The binder covers a surface of coenzyme PQQ synthesis protein D from Clostridium that runs across a small β-sheet, along its exposed edge strand and onto the neighboring helices. All structures and binding outcomes here are computed predictions, and none is a measurement.

Target sequence: MLGYNTKVCQSKQIDTADLNGDKVMMNLDKGKYFALNSVGSHIWDMMIEEIYVKDLIKILLKEYNVNKKTCESNVLNYLGVLENEELITIK

Starting minibinder, 64 residues: MSEKAKKLLKALQEFIEELKKENPDATSAFAYPGEGSTEDFMKKLNFTPEELKKYFKEVKEENQ

Modelled complex:
Amino acid sequence: MLGYNTKVCQSKQIDTADLNGDKVMMNLDKGKYFALNSVGSHIWDMMIEEIYVKDLIKILLKEYNVNKKTCESNVLNYLGVLENEELITIK
Amino acid sequence: MSEKAKKLLKALQEFIEELKKENPDATSAFAYPGEGSTEDFMKKLNFTPEELKKYFKEVKEENQ
């Protein structure tokens, strides 16, 4: 279950293209593609190595002018979508 | 980059632009992934699956 104490990491073999600060990812086997805005792309890059969700949120709160509850809600929802589509792994 | 890869790039940029409109600043001053079907791209651009894979690789390598 994805929560504050969960580790997250990019799944292997995800085809990604960088588009002027945004990213597009294709899963040709599932016939799906995904787009990340610049903030989502930054979070994606933070998950190249395993990272705790709580540490990811801590970093984002320092980088962006966003309140803690909004950051937590958005990040958990975002990571939940990525996990559901198998774009990230959790521990 | 080939002309077909440029068409794919433009279609991807349009998708990202539409995604940003659907995620207004109040909730999504932050990250939100959008999703779609590769079949939609193949139909829009008249690509075979092999062409889509080929031209996405070109876009990926060119970083446009």

Each round makes one or two replacements in the best binder so far, called the template, and ranks the variant against it.

## Round 1: A26Y

Binder A26, in helix 2, has no steady contact with the target. The binder with A26Y is predicted to bind more avidly than the starting design and becomes the template.

The tyrosine packs against target D22, A35, L36 and N37, hydrogen bonding to D22 and the L36 backbone, while its own backbone bonds to N37. Helix 1 loses some packing, but the ring and hydroxyl probably repay that by reaching surface that alanine cannot.

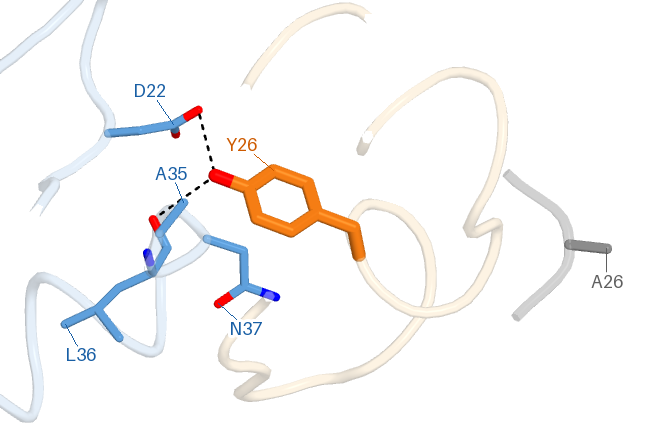
A26Y near target D22, A35, L36 and N37, with the old binder laid onto the new pose (old side chain gray, new orange, target residues blue). These views use one predicted model apiece and draw its polar contacts as dashes; the discussion ignores those that don't recur across predictions.

## Round 2: L12V+Y32K

Binder L12, in helix 1, grazes target L19, V24 and M26, and loop residue Y32 bonds through its backbone to target N37. The variant's predicted grip is about the same as before, so the template stays.

V12 packs against target L19 and V24, and the lysine against V81. A new backbone bond from binder S28 to target N37 may offset those the loop gives up.

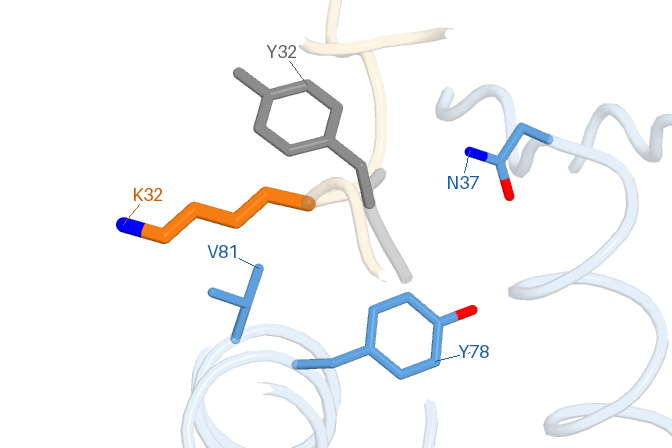
Y32K with target N37, Y78 and V81.

## Round 3: F30V+F41P

Binder F30 reaches from the loop into a largely nonpolar pocket of target V39, L60, Y64, V66, C71, N74 and V75. F41, in helix 3, rests on target Y33. With both replacements in place, the binder is predicted to underperform the template, and neither is kept.

The pose shifts, leaving V30 against target F34, L36, Y78 and V81, while P41 hardly reaches Y33. Valine is probably too short for the pocket, and proline may distort the helix.

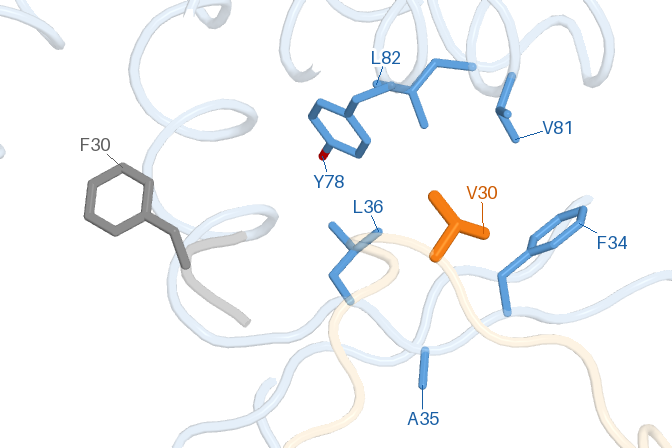
F30V near target F34, L36, Y78 and V81, with the old binder laid onto the new pose.

## Round 4: I16S+E35D

Binder I16, in helix 1, lies against target L19 and V24. E35, on the binder's strand, touches target F34 and forms a salt bridge with K32, close to the like-charged E85. Predicted binding deteriorates, and the template stands.

S16 trades nonpolar packing for a hydrogen bond to target D22, whereas D35 keeps the salt bridge and the F34 contact. That makes the lost isoleucine the likelier cause, though the pair doesn't isolate it.

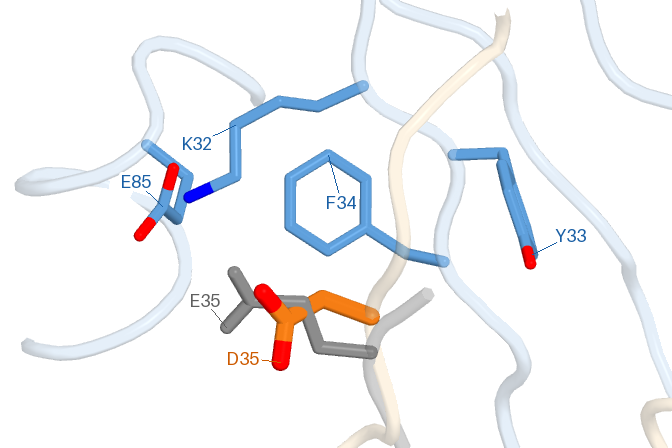
E35D with target K32, Y33, F34 and E85.

## Round 5: F30H+F56R

Binder F30 fills the pocket among the target's helices, and F56, in helix 4, covers target D15, T16, A17, V24 and M26. This binder is expected to bind far less avidly than the template and is dropped.

No reliable pose emerges, so there are no new contacts to read. Plausibly, making two well-packed aromatic positions polar removes an anchor from each end of the interface.

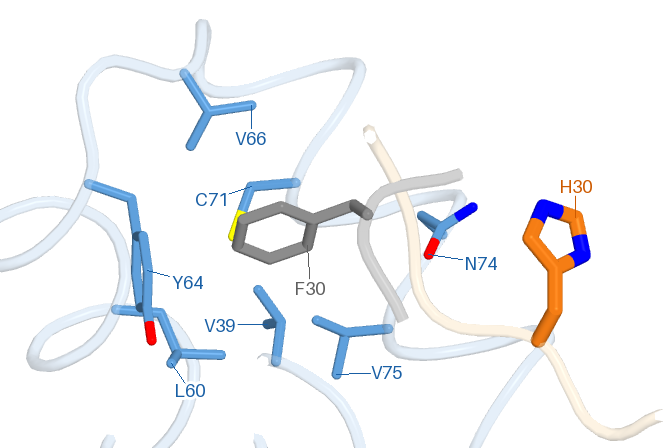
F30H laid onto the earlier design's pose, among target V39, L60, Y64, V66, C71, N74 and V75.

## Round 6: P33T+F41L

Binder P33, at the start of the strand, touches target Y78 and V81, and F41 touches target Y33. The variant's modelled grip is far tighter than before, and both replacements enter the template.

T33 keeps proline's packing partners and adds a hydrogen bond to the target A35 backbone, while L41 still meets Y33. Removing proline's constraint may let the strand settle against the target's edge, but leucine could share the credit.

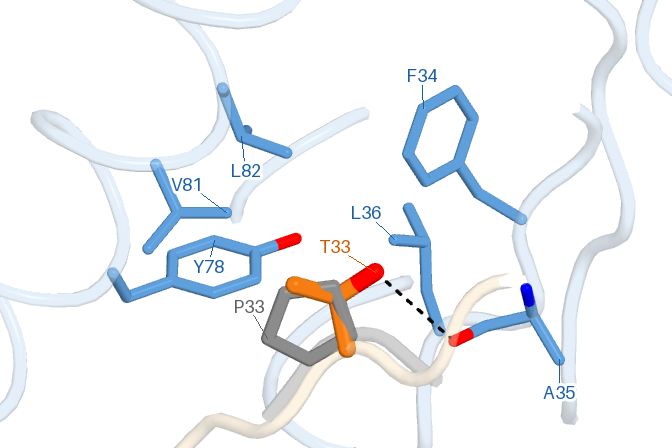
P33T with target F34, A35, L36, Y78 and V81.

## Round 7: G34W

Binder G34, in the strand, pairs backbone to backbone with target A35. With G34W in place, the modelled binder appears to underperform the template, so glycine stays.

The backbone bond survives, and the indole finds no packing partner. The contacts don't explain the loss, though so bulky a residue may strain the strand.

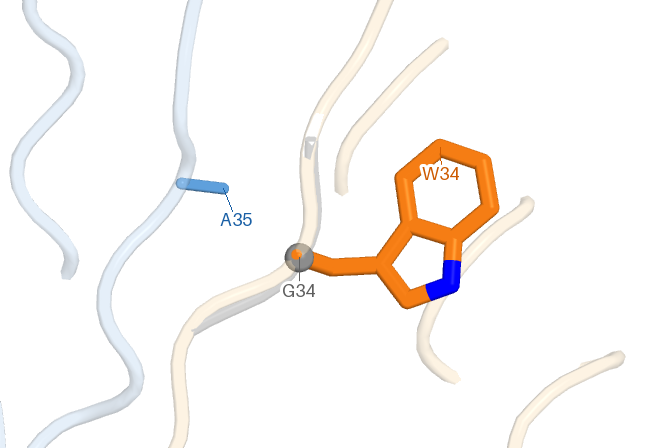
G34W beside target A35.

## Round 8: Y26I+Y32F

Binder Y26 engages target D22, A35, L36 and N37, while Y32 packs against N37 and bonds to it through the backbone. Computed binding deteriorates sharply versus the template, which is retained.

I26 only brushes target N37, and F32 now lies against F34, L36, Y78, V81 and L82. The loop also loses backbone bonds to target N37 and N74. The added nonpolar contact apparently cannot replace this polar network, and either replacement could contribute.

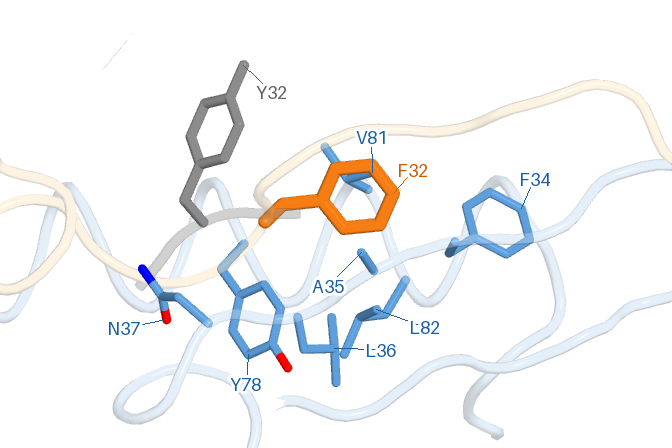
Y32F with target F34, L36, N37, Y78, V81 and L82.

## Round 9: A31P+T33V

Binder loop residue A31 touches target V39 and Y78, with a backbone bond to N74. T33 bonds to target A35 and touches Y78 and V81. The variant is predicted to bind about as avidly as the template and is not carried forward.

P31 packs against target V39, I43, N74 and Y78, and V33 against F34, L36, Y78 and V81. Broader packing seems to balance the two lost hydrogen bonds.

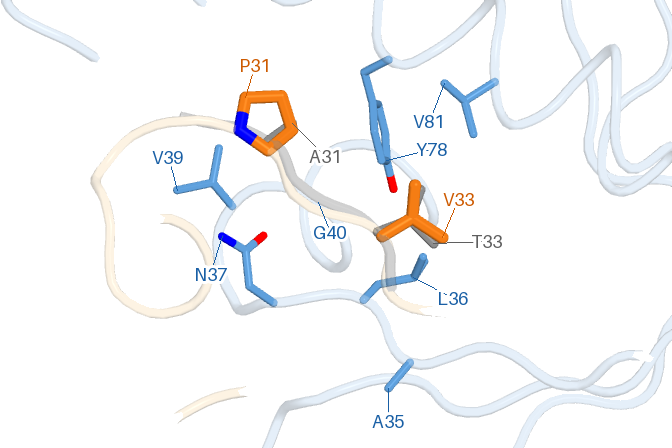
A31P+T33V with target A35, L36, V39, Y78 and V81.

## Round 10: F15V+A31D

Binder F15, in helix 1, lies on target Y33 and A35, and A31 sits against target V39 and Y78. The variant's predicted grip is far looser than before, so both are discarded.

V15 retains only target Y33, and D31 makes glancing contact with N37, G40 and Y78. Shrinking the ring and putting a carboxylate in a snug nonpolar spot probably both cost something.

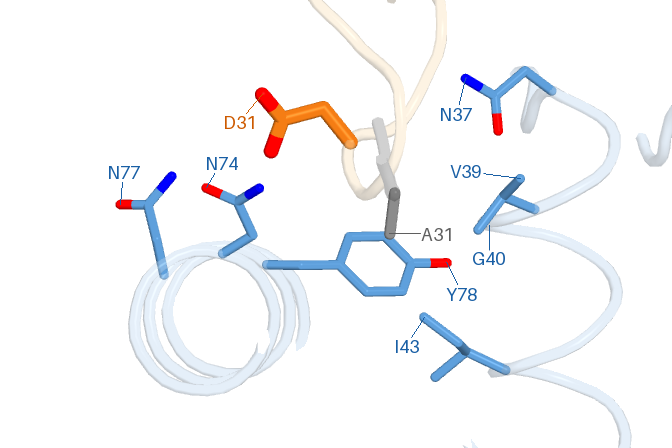
A31D with target N37, V39, G40, N74 and Y78.

## Round 11: F15D

Here binder F15, the ring over target Y33 and A35, changes alone. With F15D in place, the binder is expected to fall far short of the template, which stays.

The aspartate still touches target Y33 and even hydrogen bonds to it, but the A35 contact goes, as does the bond from binder Y26 to target D22. This site seems to value nonpolar coverage over an extra hydrogen bond.

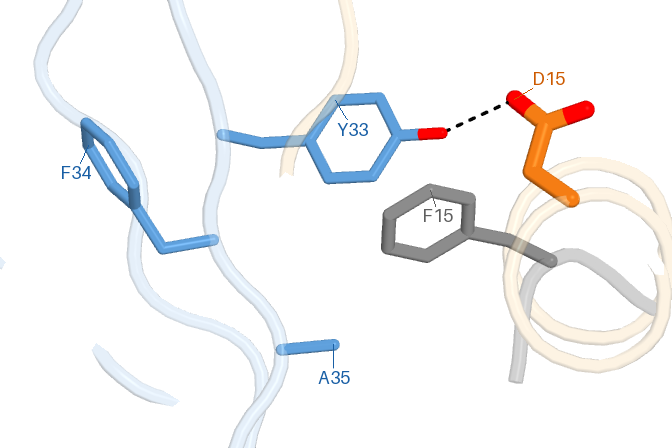
F15D with target Y33, F34 and A35.

## Round 12: E35S

Binder E35 packs against target K32 and F34, forming a salt bridge with the lysine while sitting near E85. Predicted binding holds roughly steady, and the template keeps its glutamate.

Serine retains only the F34 contact. The salt bridge looks dispensable, perhaps because losing it also removes repulsion from target E85.

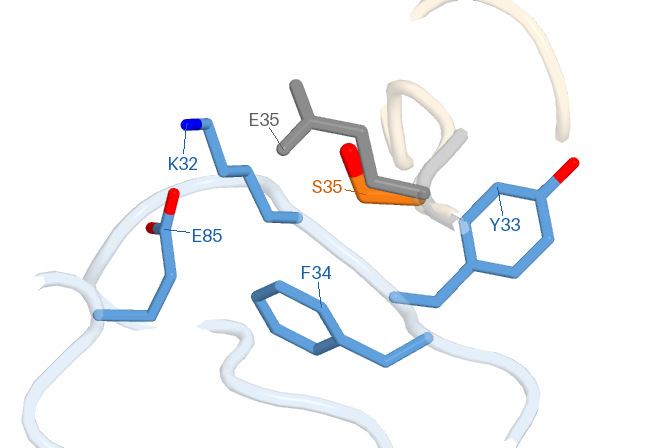
E35S with target K32, F34 and E85.

## Round 13: A31R

Binder A31 tucks its methyl against target V39 and Y78 and bonds its backbone to N74. The A31R variant's computed grip is much looser than before, so alanine remains.

Arginine lies along target N74, N77 and Y78, without the V39 contact or the backbone bond, and binder Y26 loses some packing too. A long, charged side chain probably doesn't fit here without disturbing the loop.

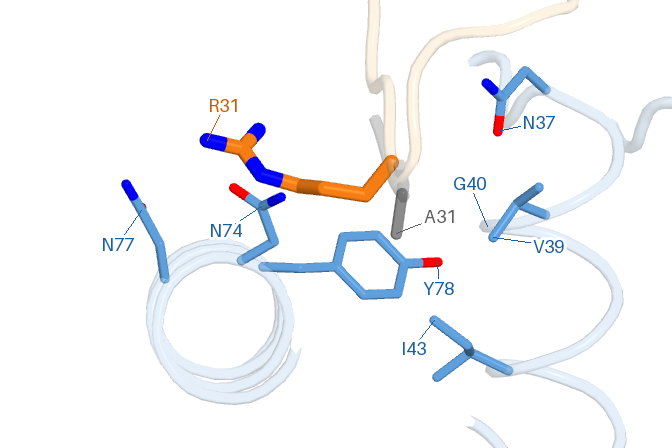
A31R with target V39, N74, N77 and Y78.

## Round 14: G36E+S37L

In the binder's strand, G36 pairs with the backbone of target Y33, and S37 lightly touches target G31 and Y33. With both replaced, the binder is predicted to trail the template by a wide margin and is set aside.

L37 packs against target Y33, but E36 has no steady contact, and binder F15 loses Y33 as well. Disrupted strand pairing may contribute, possibly because position 36 has little room for a side chain.

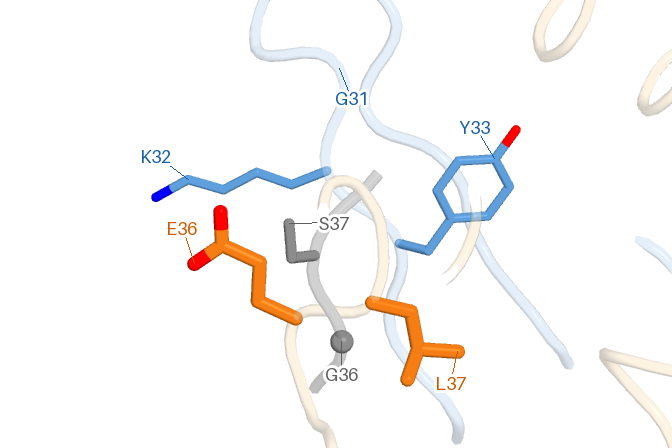
G36E+S37L with target G31, K32 and Y33.

## Round 15: T33W+P49E

Binder T33 bonds to the target A35 backbone and touches Y78 and V81, while P49, in helix 4, has no steady contact. Predicted binding improves, and this variant becomes the template.

W33 gives up the hydrogen bond but stays on target Y78 and V81, and E49 just grazes L28. Binder N63 also gains a backbone bond with target D18. The indole may cover the nonpolar patch more fully, although its effect can't be separated from that of P49E.

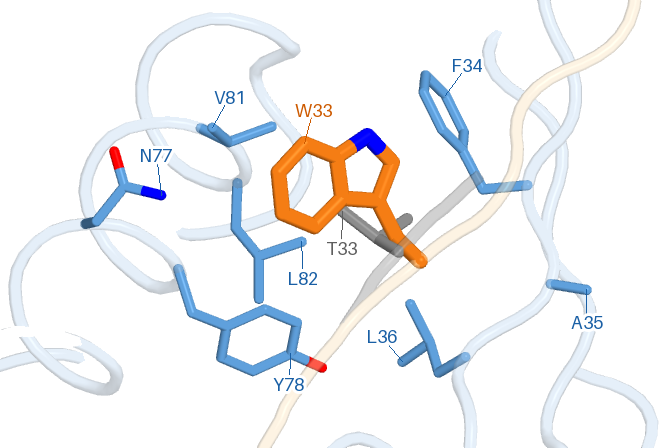
T33W with target A35, Y78 and V81.

## Round 16: G36L+S37M

Binder G36 makes its backbone bond to target Y33, and S37 skims target G31 and Y33. The binder with G36L+S37M is expected to bind far less avidly than the template, so neither is kept.

L36 preserves the backbone bond and M37 meets target K32, yet binder F15, I16 and A31 lose their contacts with target Y33, A35 and V39, respectively. Bulk here seems to unsettle packing elsewhere even when the strands stay paired.

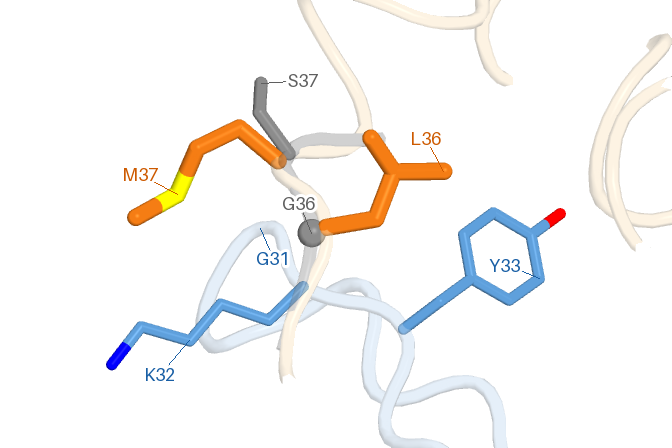
G36L+S37M with target G31, K32 and Y33.

## What the target wants from a binder

The best design overall comes from round 15. It differs from the start by A26Y+P33W+F41L+P49E, has a confidently modelled interface, and is predicted to bind far better.

Final sequence: MSEKAKKLLKALQEFIEELKKENPDYTSAFAYWGEGSTEDLMKKLNFTEEELKKYFKEVKEENQ

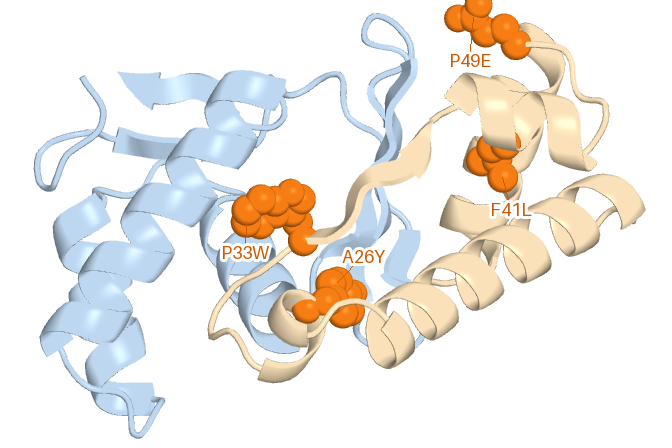
The final complex, with the target pale blue, the binder pale orange and side chains that differ from the start as orange spheres.

The predictions favor a binder strand paired with target Y33 and A35, flanked by aromatic and other nonpolar side chains. Single replacements support tyrosine at binder position 26, reaching target D22 and N37, and phenylalanine at 15, covering Y33 and A35. Paired replacements suggest keeping F30 in the helical pocket, I16 and F56 on the sheet, and an uncharged residue at 33 against target Y78 and V81. The best combination has tryptophan there and leucine at 41.

They also favor a compact, nonpolar residue at binder position 31, glycine at 34, and the small glycine and serine pair at 36 and 37. Positions 12 and 35 look more forgiving. The things to avoid are charge at 15 or 31, bulk at the strand's glycines, and smaller or more polar residues in place of the nonpolar anchors.